The target is a DUF2314 domain-containing protein from Rubritalea.

Target sequence: MSEEEKYPYATLENDGYELDLIEAENRQKQGFLEEPIPADDERFAVEEGDIVKLVFHYAKPFKVEGKSHSLEHMWAVVTNTDDGIIVGYLDNQPQYTKLLTPGQEINFHPEHIIAIWRGE

Starting antibody Fv, with the heavy chain (HC) and light chain (LC) each numbered sequentially: VH: DVQLVESGGGLVQPGGSRKLSCAASGFTFSNADMHWVRQAPEMGLEWVAYISNSGKKTYYGDTVKGRFTISRDNPKNTLFLQMTSLRSEDTAMYYCARDGIEGGVYLLGMDYWGQGTSVTVSS VL: NIMLTQSPSSLAVSAGERVTMSCKSTQSRASSPNAENYLAWYQQKPGQSPKLLIYWVSYRYSGVPDRFTGSGSGTDFTLTINSVQPEDLAVYYCHQYDNPSTFGGGTKLEIK

Here is the predicted structure of the unmutated complex.
């Protein structure tokens, strides 16, 4: 029992980004006029090969048309769901950071999911 | 170092069969998706077949679908291409290629290729 | 299936010149929201196996010189060699690697 317990997700301090939960909560509270997040029974049931959208919060903000932002929405493909930690790979080119590349592994939780891609 | 070595080529008559092998080393073979790609003499590259790391998903090019079967033996680090009903237009150099996974990074395309094995379909 | 059309089919330039070549894809059903960007470029020198240059449209594979640049979006993609060297004599192939996968017909680069 010598395995070190380790926080499995990216952090602003160590990785320069983290996955955001606040936007998912805000969408859930705003009702039918916003795109709702998937229900928990859907988010907790994702499997290998499913494609999900995550919110990336960067430590270093970026500007779009003179306005400061720190969030980017990107897709990931699920590769493993063991132990309550979802592992996937980034299925996007990041627009606003060099910290991440397409195909890079990302650890996330079902509560980080704001959308599930259903095809076309 | 990553190495892919194809074998099993040679001369075969039209309508015949041939099984190609690709021996892999220098990486965890069971973690990688694999391809066969062919190149007819003085022609471009043609994708032939894909197999997932587990072997459960396969895809084939339209020109070989129904005649060729891709398979793998993960304990032996070996990829195969079973070819049947061979035609003269199947004459080509056959490459195996790794669908790139390096250090937990996906979506690299085909990052390592073998040297190829030649198949000639002629009477 | 996606088809890839490369142009020109061949070209010849002097060392030090800038070269661009084109790869155009047809629309197809995508396996993911961004699968149109599963596009790679390969270099095949005479008598050799292909070598990966660029993946995901614009990402340079490890060890590839900075003079090679990929760009594009949607259905239109470009490989640029900023200052061609004599060792760049090769055929260049674009490749969409969503399954089923497809190669372009190639662009042959010669050095005058």
């Amino acid at each position: 029992m010598s395995e070190e317990e380790k926080y499995p997700y990216a952090t602003l301090e160590n990785d320069g980004y983290e996955l955001d939960l606040i936007e998912a909560e805000n969408r859930q509270k705003q009702g039918f006029l916003e795109e709702p997040i998937p229900a928990d029974d859907e988010r907790f049931a994702v499997e290998e090969g499913d494609i999900v959208k995550l919110v990336f919060h960067y430590a270093k903000p970026f500007k779009v048309e003179g306005k400061s932002h720190s969030l980017e929405h990107m897709w990931a493909v699920v590769t493993n769901t063991d132990d309550g930690i979802i592992v996937g790979y980034l299925d996007n080119q990041p627009q606003y950071t060099k910290l991440l590349t397409p195909g890079q592994e990302i650890n996330f939780h079902p509560e980080h999911i704001i959308a599930i891609w259903r095809g076309e | 170092d990553v190495q892919l070595v194809e074998s099993g080529g040679g001369l075969v008559q039209p309508g015949g069969s041939r099984k190609l092998s690709c021996a892999a080393s220098g990486f965890t073979f069971s973690n990688a998706d694999m391809h066969w790609v062919r190149q007819a003499p003085e022609m471009g590259l043609e994708w032939v077949a894909y197999i997932s790391n587990s072997g459960k998903k396969t895809y084939y090019g339209d020109t070989v679908k129904g005649r060729f079967t891709i398979s793998r033996d993960n304990p032996k680090n070996t990829l195969f291409l079973q070819m049947t009903s061979l035609r003269s237009e199947d004459t080509a150099m056959y490459y195996c290629a790794r669908d790139g996974i390096e250090g937990g990074v996906y979506l690299l395309g085909m990052d390592y290729w073998g040297q190829g094995t030649s198949v000639t379909v002629s009477s | 299936n996606i088809m890839l059309t490369q142009s020109p089919s061949s070209l010849a330039v002097s060392a030090g010149e800038r070269v661009t070549m084109s790869c155009k894809s047809t629309q197809s059903r995508a396996s993911s929201p961004n699968a149109e960007n599963y596009l790679a470029w390969y270099q095949q020198k005479p008598g050799q196996s292909p070598k990966l240059l660029i993946y995901w449209v614009s990402y340079r594979y490890s060890g590839v010189p900075d003079r090679f640049t990929g760009s594009g979006s949607g259905t239109d993609f470009t490989l640029t060699i900023n200052s061609v060297q004599p060792e760049d004599l090769a055929v260049y192939y674009c490749h969409q690697y969503d399954n089923p996968s497809t190669f372009g017909g190639g662009t042959k680069l010669e050095i005058k």

All structures and binding outcomes here are computed predictions, and none comes from an experiment.

Following HC Y106E, in CDR-H3, the antibody is predicted to bind far more weakly than its parent, the starting design. The tyrosine rests against target T79, Y89, G103 and E105, and its backbone hydrogen-bonds to that of G103. The variant cannot be placed reliably on the target, so its contacts are unknown. Glutamate probably suffers both from losing the ring and from bringing a negative charge near E105.

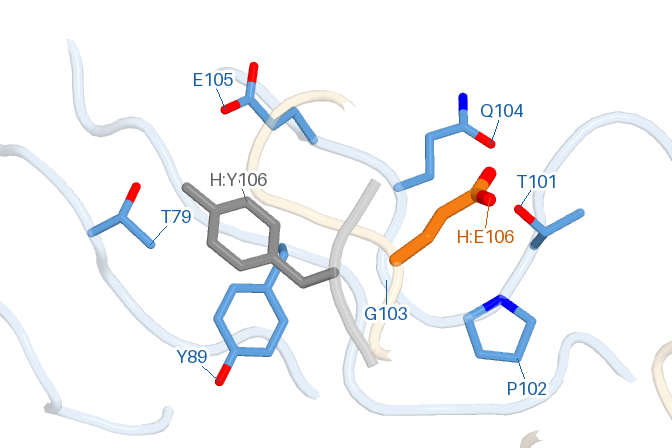
HC Y106E, laid onto the parent's pose near target T79, Y89, G103 and E105, with the old side chain gray, the new one orange and target residues blue. The close-ups each come from a single predicted structure, whose polar contacts are dashed; a bond that most other predictions lack is treated as absent in the text.

It seems from the model that LC S31T, in CDR-L1, is inconsequential for binding. Serine and threonine both only graze target I51 and W117, so the added methyl group has little to gain or disturb. The parent is kept.

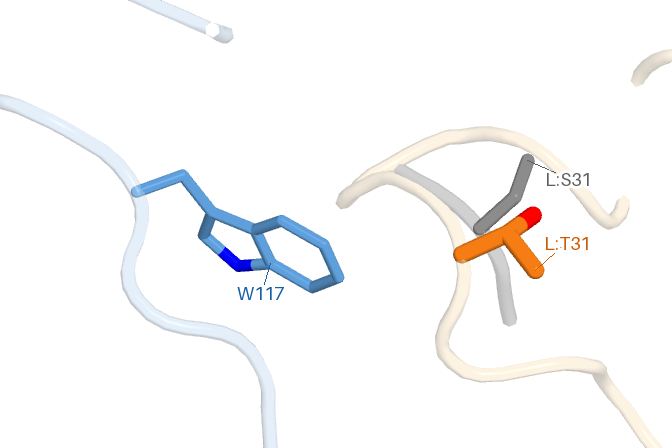
LC S31T beside target W117.

The predicted effect of LC Y38F, also in CDR-L1, is severely detrimental. The parent's tyrosine lies against target D91 and hydrogen-bonds to it, whereas the variant finds no dependable binding mode. Phenylalanine differs only in lacking the hydroxyl, which suggests that D91 needs a polar partner here and that a ring alone is insufficient.

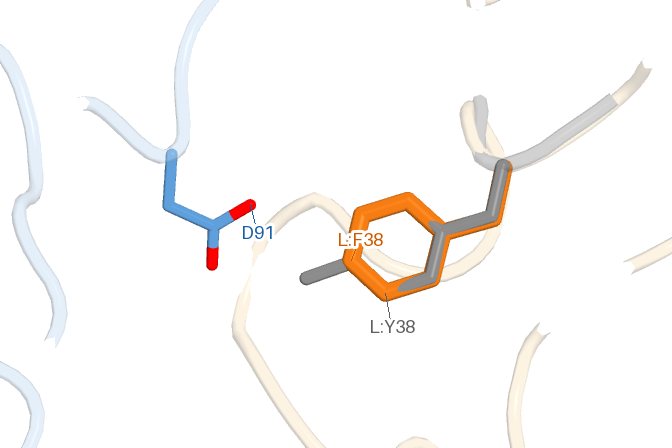
LC Y38F beside target D91.

LC S32A/N34T, a pair of CDR-L1 mutations, likely disfavors complex formation, and by a wide margin. In the parent, LC S32 hydrogen-bonds to target D91, while LC N34 bonds to the backbone of D91 and to N92. The variant's placement is too uncertain to interpret. Alanine has no hydroxyl and threonine lacks the reach of the asparagine amide, so either mutation could disrupt this polar network.

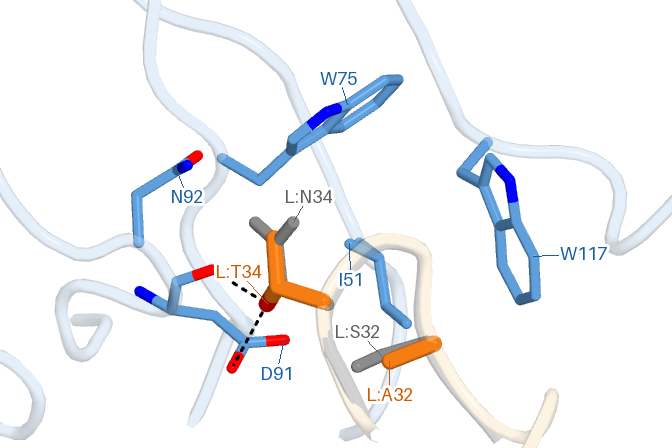
LC S32A/N34T near target I51, W75, D91, N92 and W117.

With HC L107F in CDR-H3, predicted binding is diminished. Leucine contacts both Y89 and G103 of the target, but phenylalanine keeps only Y89, and neighboring HC Y106 also loses its packing against G103. The larger, rigid ring may keep the loop from sitting closely on this strand. The starting design remains the parent.

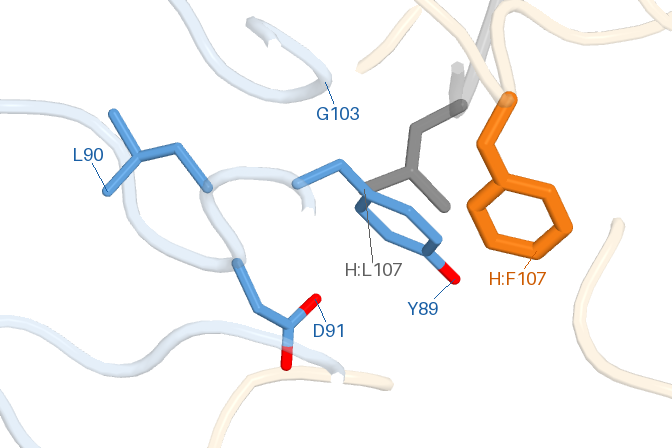
HC L107F near target Y89, L90, D91 and G103.

Following HC Y106H, the antibody is expected to bind more strongly. Histidine gives up the tyrosine's packing on target T79 and G103, but still lies against Y89 and E105 and keeps the backbone hydrogen bond to G103. It also gains a hydrogen bond to E105. A compact ring that can donate to a carboxylate apparently suits this site better than a larger one that mainly packs. This variant becomes the parent.

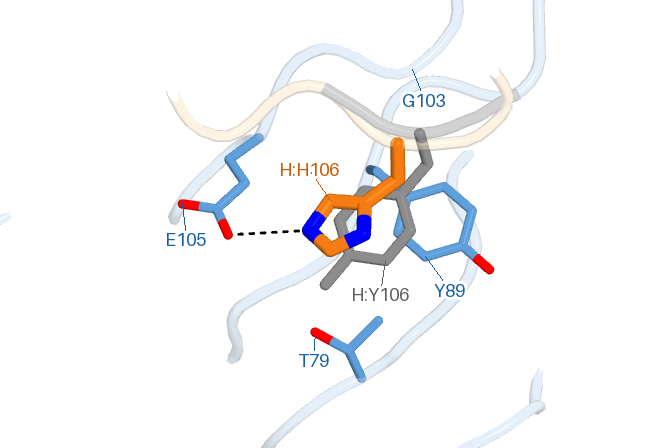
HC Y106H among target T79, Y89, G103 and E105.

It appears that LC N99R, in CDR-L3, makes no real difference to predicted binding. Neither asparagine nor arginine holds a lasting contact with the target, so the added length and charge find no partner in this setting. The mutation is not carried forward.

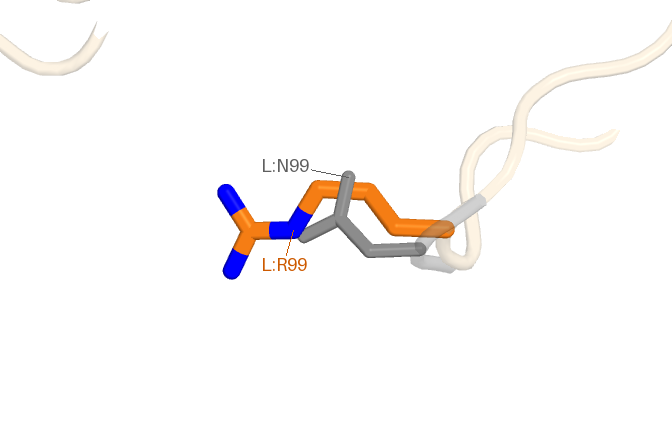
LC N99R, with no target residue close enough to be drawn.

The computed effect of LC S31A/Y55S is detrimental. In CDR-L1, LC S31 only brushes target I51 and W117, while the alanine makes a backbone hydrogen bond to W117. Framework position LC 55 has no persistent target contact as either residue, and LC Y59 gains a hydrogen bond to target Q93. These contacts do not explain the decline. The framework tyrosine may support nearby loops, but the two mutations cannot be judged separately, and neither is kept.

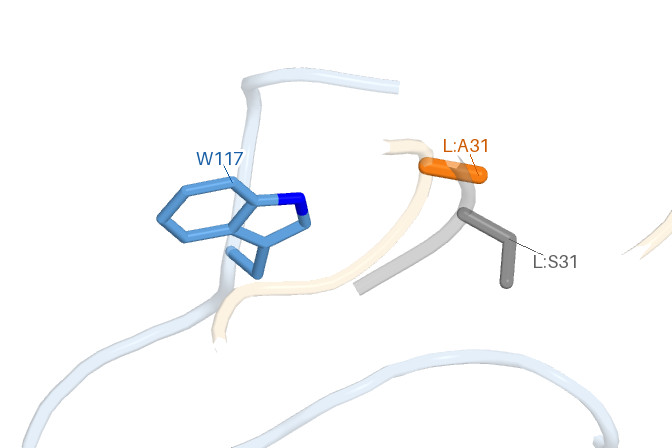
LC S31A beside target W117.

LC Y38R/Y97R likely favors complex formation. In CDR-L1, arginine replaces the tyrosine's hydrogen bond and packing at target D91 with a salt bridge. This fits the earlier phenylalanine result, since tyrosine and arginine can both donate hydrogen bonds to a carboxylate. LC 97, in CDR-L3, makes no sustained target contact before or after.

The interface also shifts elsewhere. HC S52 and HC S54 gain hydrogen bonds to target E48, and HC L108 takes up packing on Y89. Meanwhile, HC L107 leaves Y89 and G103, and LC S32 loses its bond to D91. The salt bridge is a plausible source of the gain, although an indirect contribution from LC R97 cannot be excluded. Both mutations pass into the new parent.

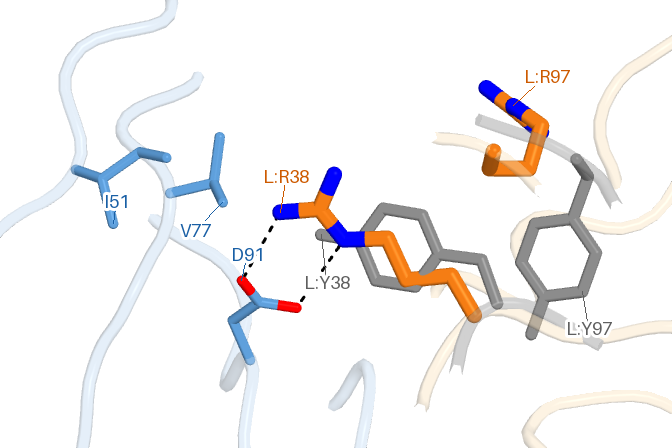
LC Y38R/Y97R with target I51, V77 and D91.

With LC S31T/N99R, predicted binding is enhanced. In the current parent, LC S31 already makes a backbone hydrogen bond to target W117, and threonine retains it. LC N99 has no stable contact, but arginine now reaches the backbone of target G49 and hydrogen-bonds to it. Each mutation was neutral alone in an earlier parent, so the benefit may depend on their pairing or on the rearranged interface. The variant becomes the parent.

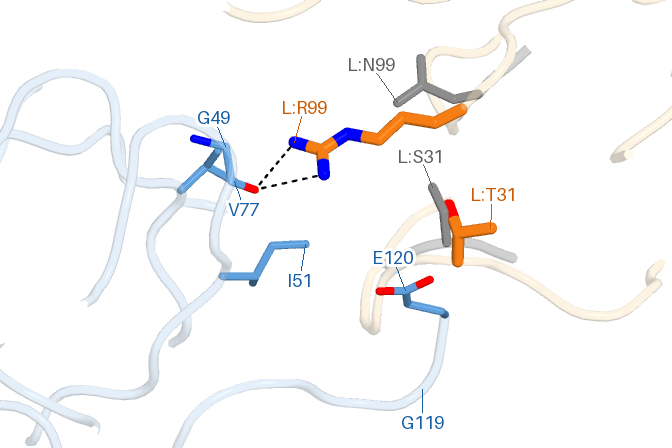
LC S31T/N99R near target G49, I51, V77, G119 and E120.

Following HC K56H/G104H, the antibody is predicted to bind more weakly. In CDR-H2, lysine and histidine alike make only glancing contact with target E48. In CDR-H3, histidine keeps the glycine's backbone hydrogen bond to target E105 and adds packing and a further hydrogen bond there, while HC V105 loses contact with target Q104. The new contacts evidently do not compensate. Replacing glycine may strain the loop, or removing lysine may weaken attraction to this acidic surface. The parent is unchanged.

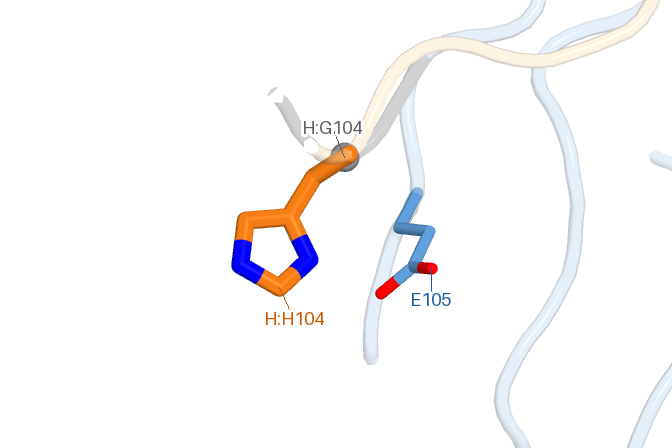
HC G104H beside target E105.

In the model, LC E36G seems inconsequential for binding. This CDR-L1 position does not steadily engage the target as glutamate or glycine. Removing a negative charge brings no evident benefit here, even against an acidic target, and the mutation is left behind.

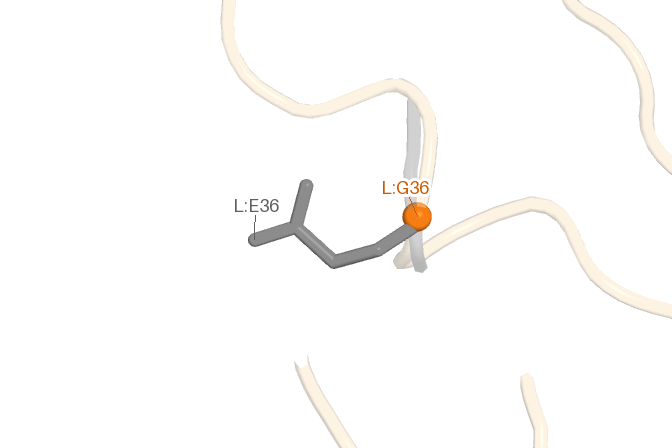
LC E36G, with no target residue near enough to be shown.

The predicted effect of HC H106E is strongly detrimental. Glutamate preserves the packing on target Y89 and G103 and the backbone hydrogen bond to G103. However, the histidine's packing and hydrogen bond with E105 give way to two carboxylates in close proximity. Repulsion is the likely cause, which would also account for the earlier HC Y106E result. Histidine stays.

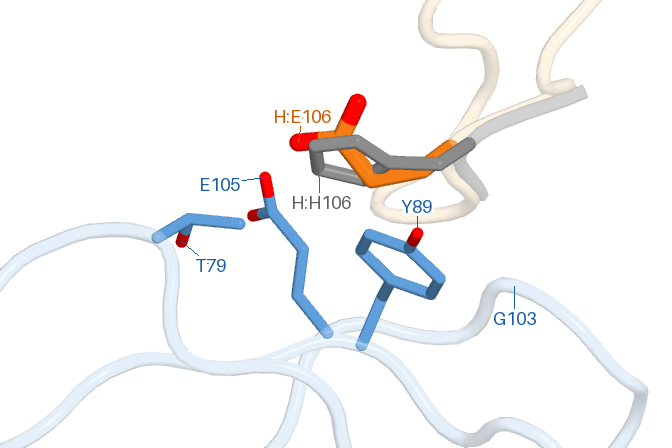
HC H106E among target T79, Y89, G103 and E105.

HC H106Y/LC R38Y, which restores two starting residues, likely disfavors complex formation to a large degree. HC Y106 regains target T79 but lacks the hydrogen bond to E105, and LC Y38 trades the salt bridge with D91 for a hydrogen bond and packing. LC S32 again bonds to D91, and LC N34 packs against it. In exchange, HC V105 loses target Q104, LC T31 its bond to W117, and LC R99 its bond to G49. The result suggests that histidine and arginine together support the wider interface, though it does not separate their contributions. Both are retained.

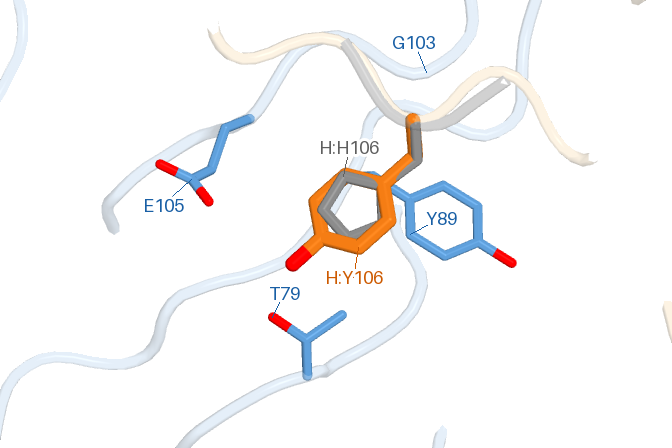
HC H106Y among target T79, Y89, G103 and E105.

With HC L108Q/LC Y59N, predicted binding is diminished. In CDR-H3, glutamine keeps the leucine's packing on target Y89 and adds a hydrogen bond to it. In CDR-L2, the tyrosine hydrogen-bonds to target Q93 and lies against P102, whereas the shorter asparagine only skims T101. Losing these contacts may outweigh the new bond, although placing a polar amide against Y89 could carry its own cost. The parent is kept.

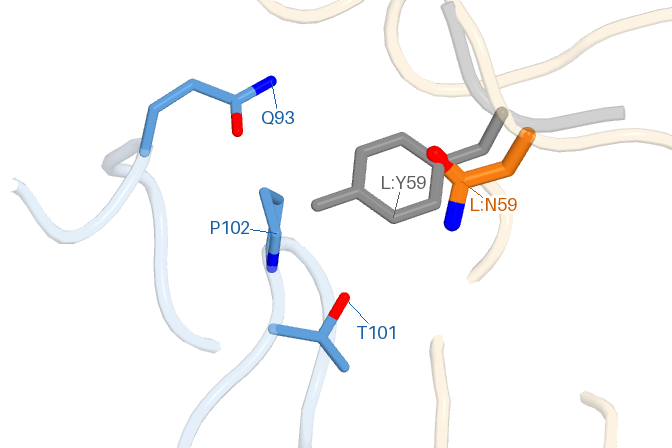
LC Y59N near target Q93, T101 and P102.

The best design carries HC Y106H and LC S31T/Y38R/Y97R/N99R. It is predicted to bind far better than the starting antibody, with a confidently modelled interface.

Final sequence: VH: DVQLVESGGGLVQPGGSRKLSCAASGFTFSNADMHWVRQAPEMGLEWVAYISNSGKKTYYGDTVKGRFTISRDNPKNTLFLQMTSLRSEDTAMYYCARDGIEGGVHLLGMDYWGQGTSVTVSS VL: NIMLTQSPSSLAVSAGERVTMSCKSTQSRATSPNAENRLAWYQQKPGQSPKLLIYWVSYRYSGVPDRFTGSGSGTDFTLTINSVQPEDLAVYYCHQRDRPSTFGGGTKLEIK

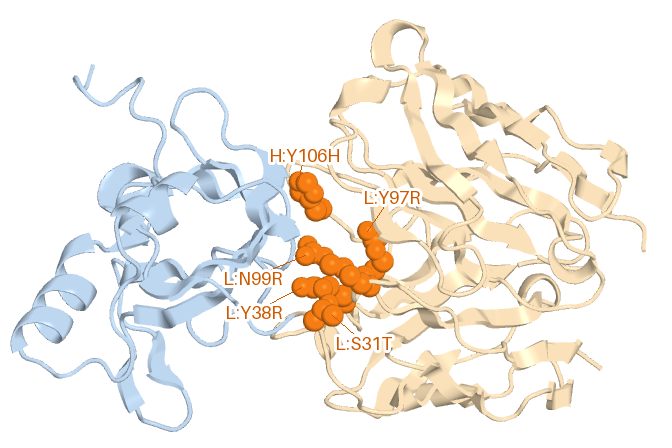
The final complex, with the target pale blue, the antibody pale orange and side chains that differ from the start as orange spheres.

Against this target, the predictions favor hydrogen-bond donors and positive charge placed directly at acidic residues. Target E105 is best served by histidine at HC 106, and D91 by arginine at LC 38, accompanied by LC R97 and with LC N34 bonding to the D91 backbone and N92. CDR-H2 meets another acidic patch, where HC S52 and HC S54 bond to E48 and HC K57 forms a salt bridge with E47. Backbone hydrogen bonds join HC G104 to E105, HC H106 to G103 and LC T31 to W117, while the long side chain of LC R99 reaches the backbone of G49.

Nonpolar and aromatic side chains supply the packing. HC V105 lies on target G103 and Q104, HC L108 on Y89, and LC P33 on I51, W75 and W117. LC W56 spans Y89, D91, P102 and G103, and LC Y59 covers P102 while bonding to Q93.

The predictions argue most strongly against an acid at HC 106 and a ring without a donor at LC 38, and also against phenylalanine at HC 107. Evidence from paired mutations suggests caution in stripping the polar groups of CDR-L1, replacing HC G104, or shrinking LC Y55 or LC Y59. An added hydrogen bond does not by itself ensure stronger predicted binding, and a mutation that is neutral in one parent may be worth revisiting in another.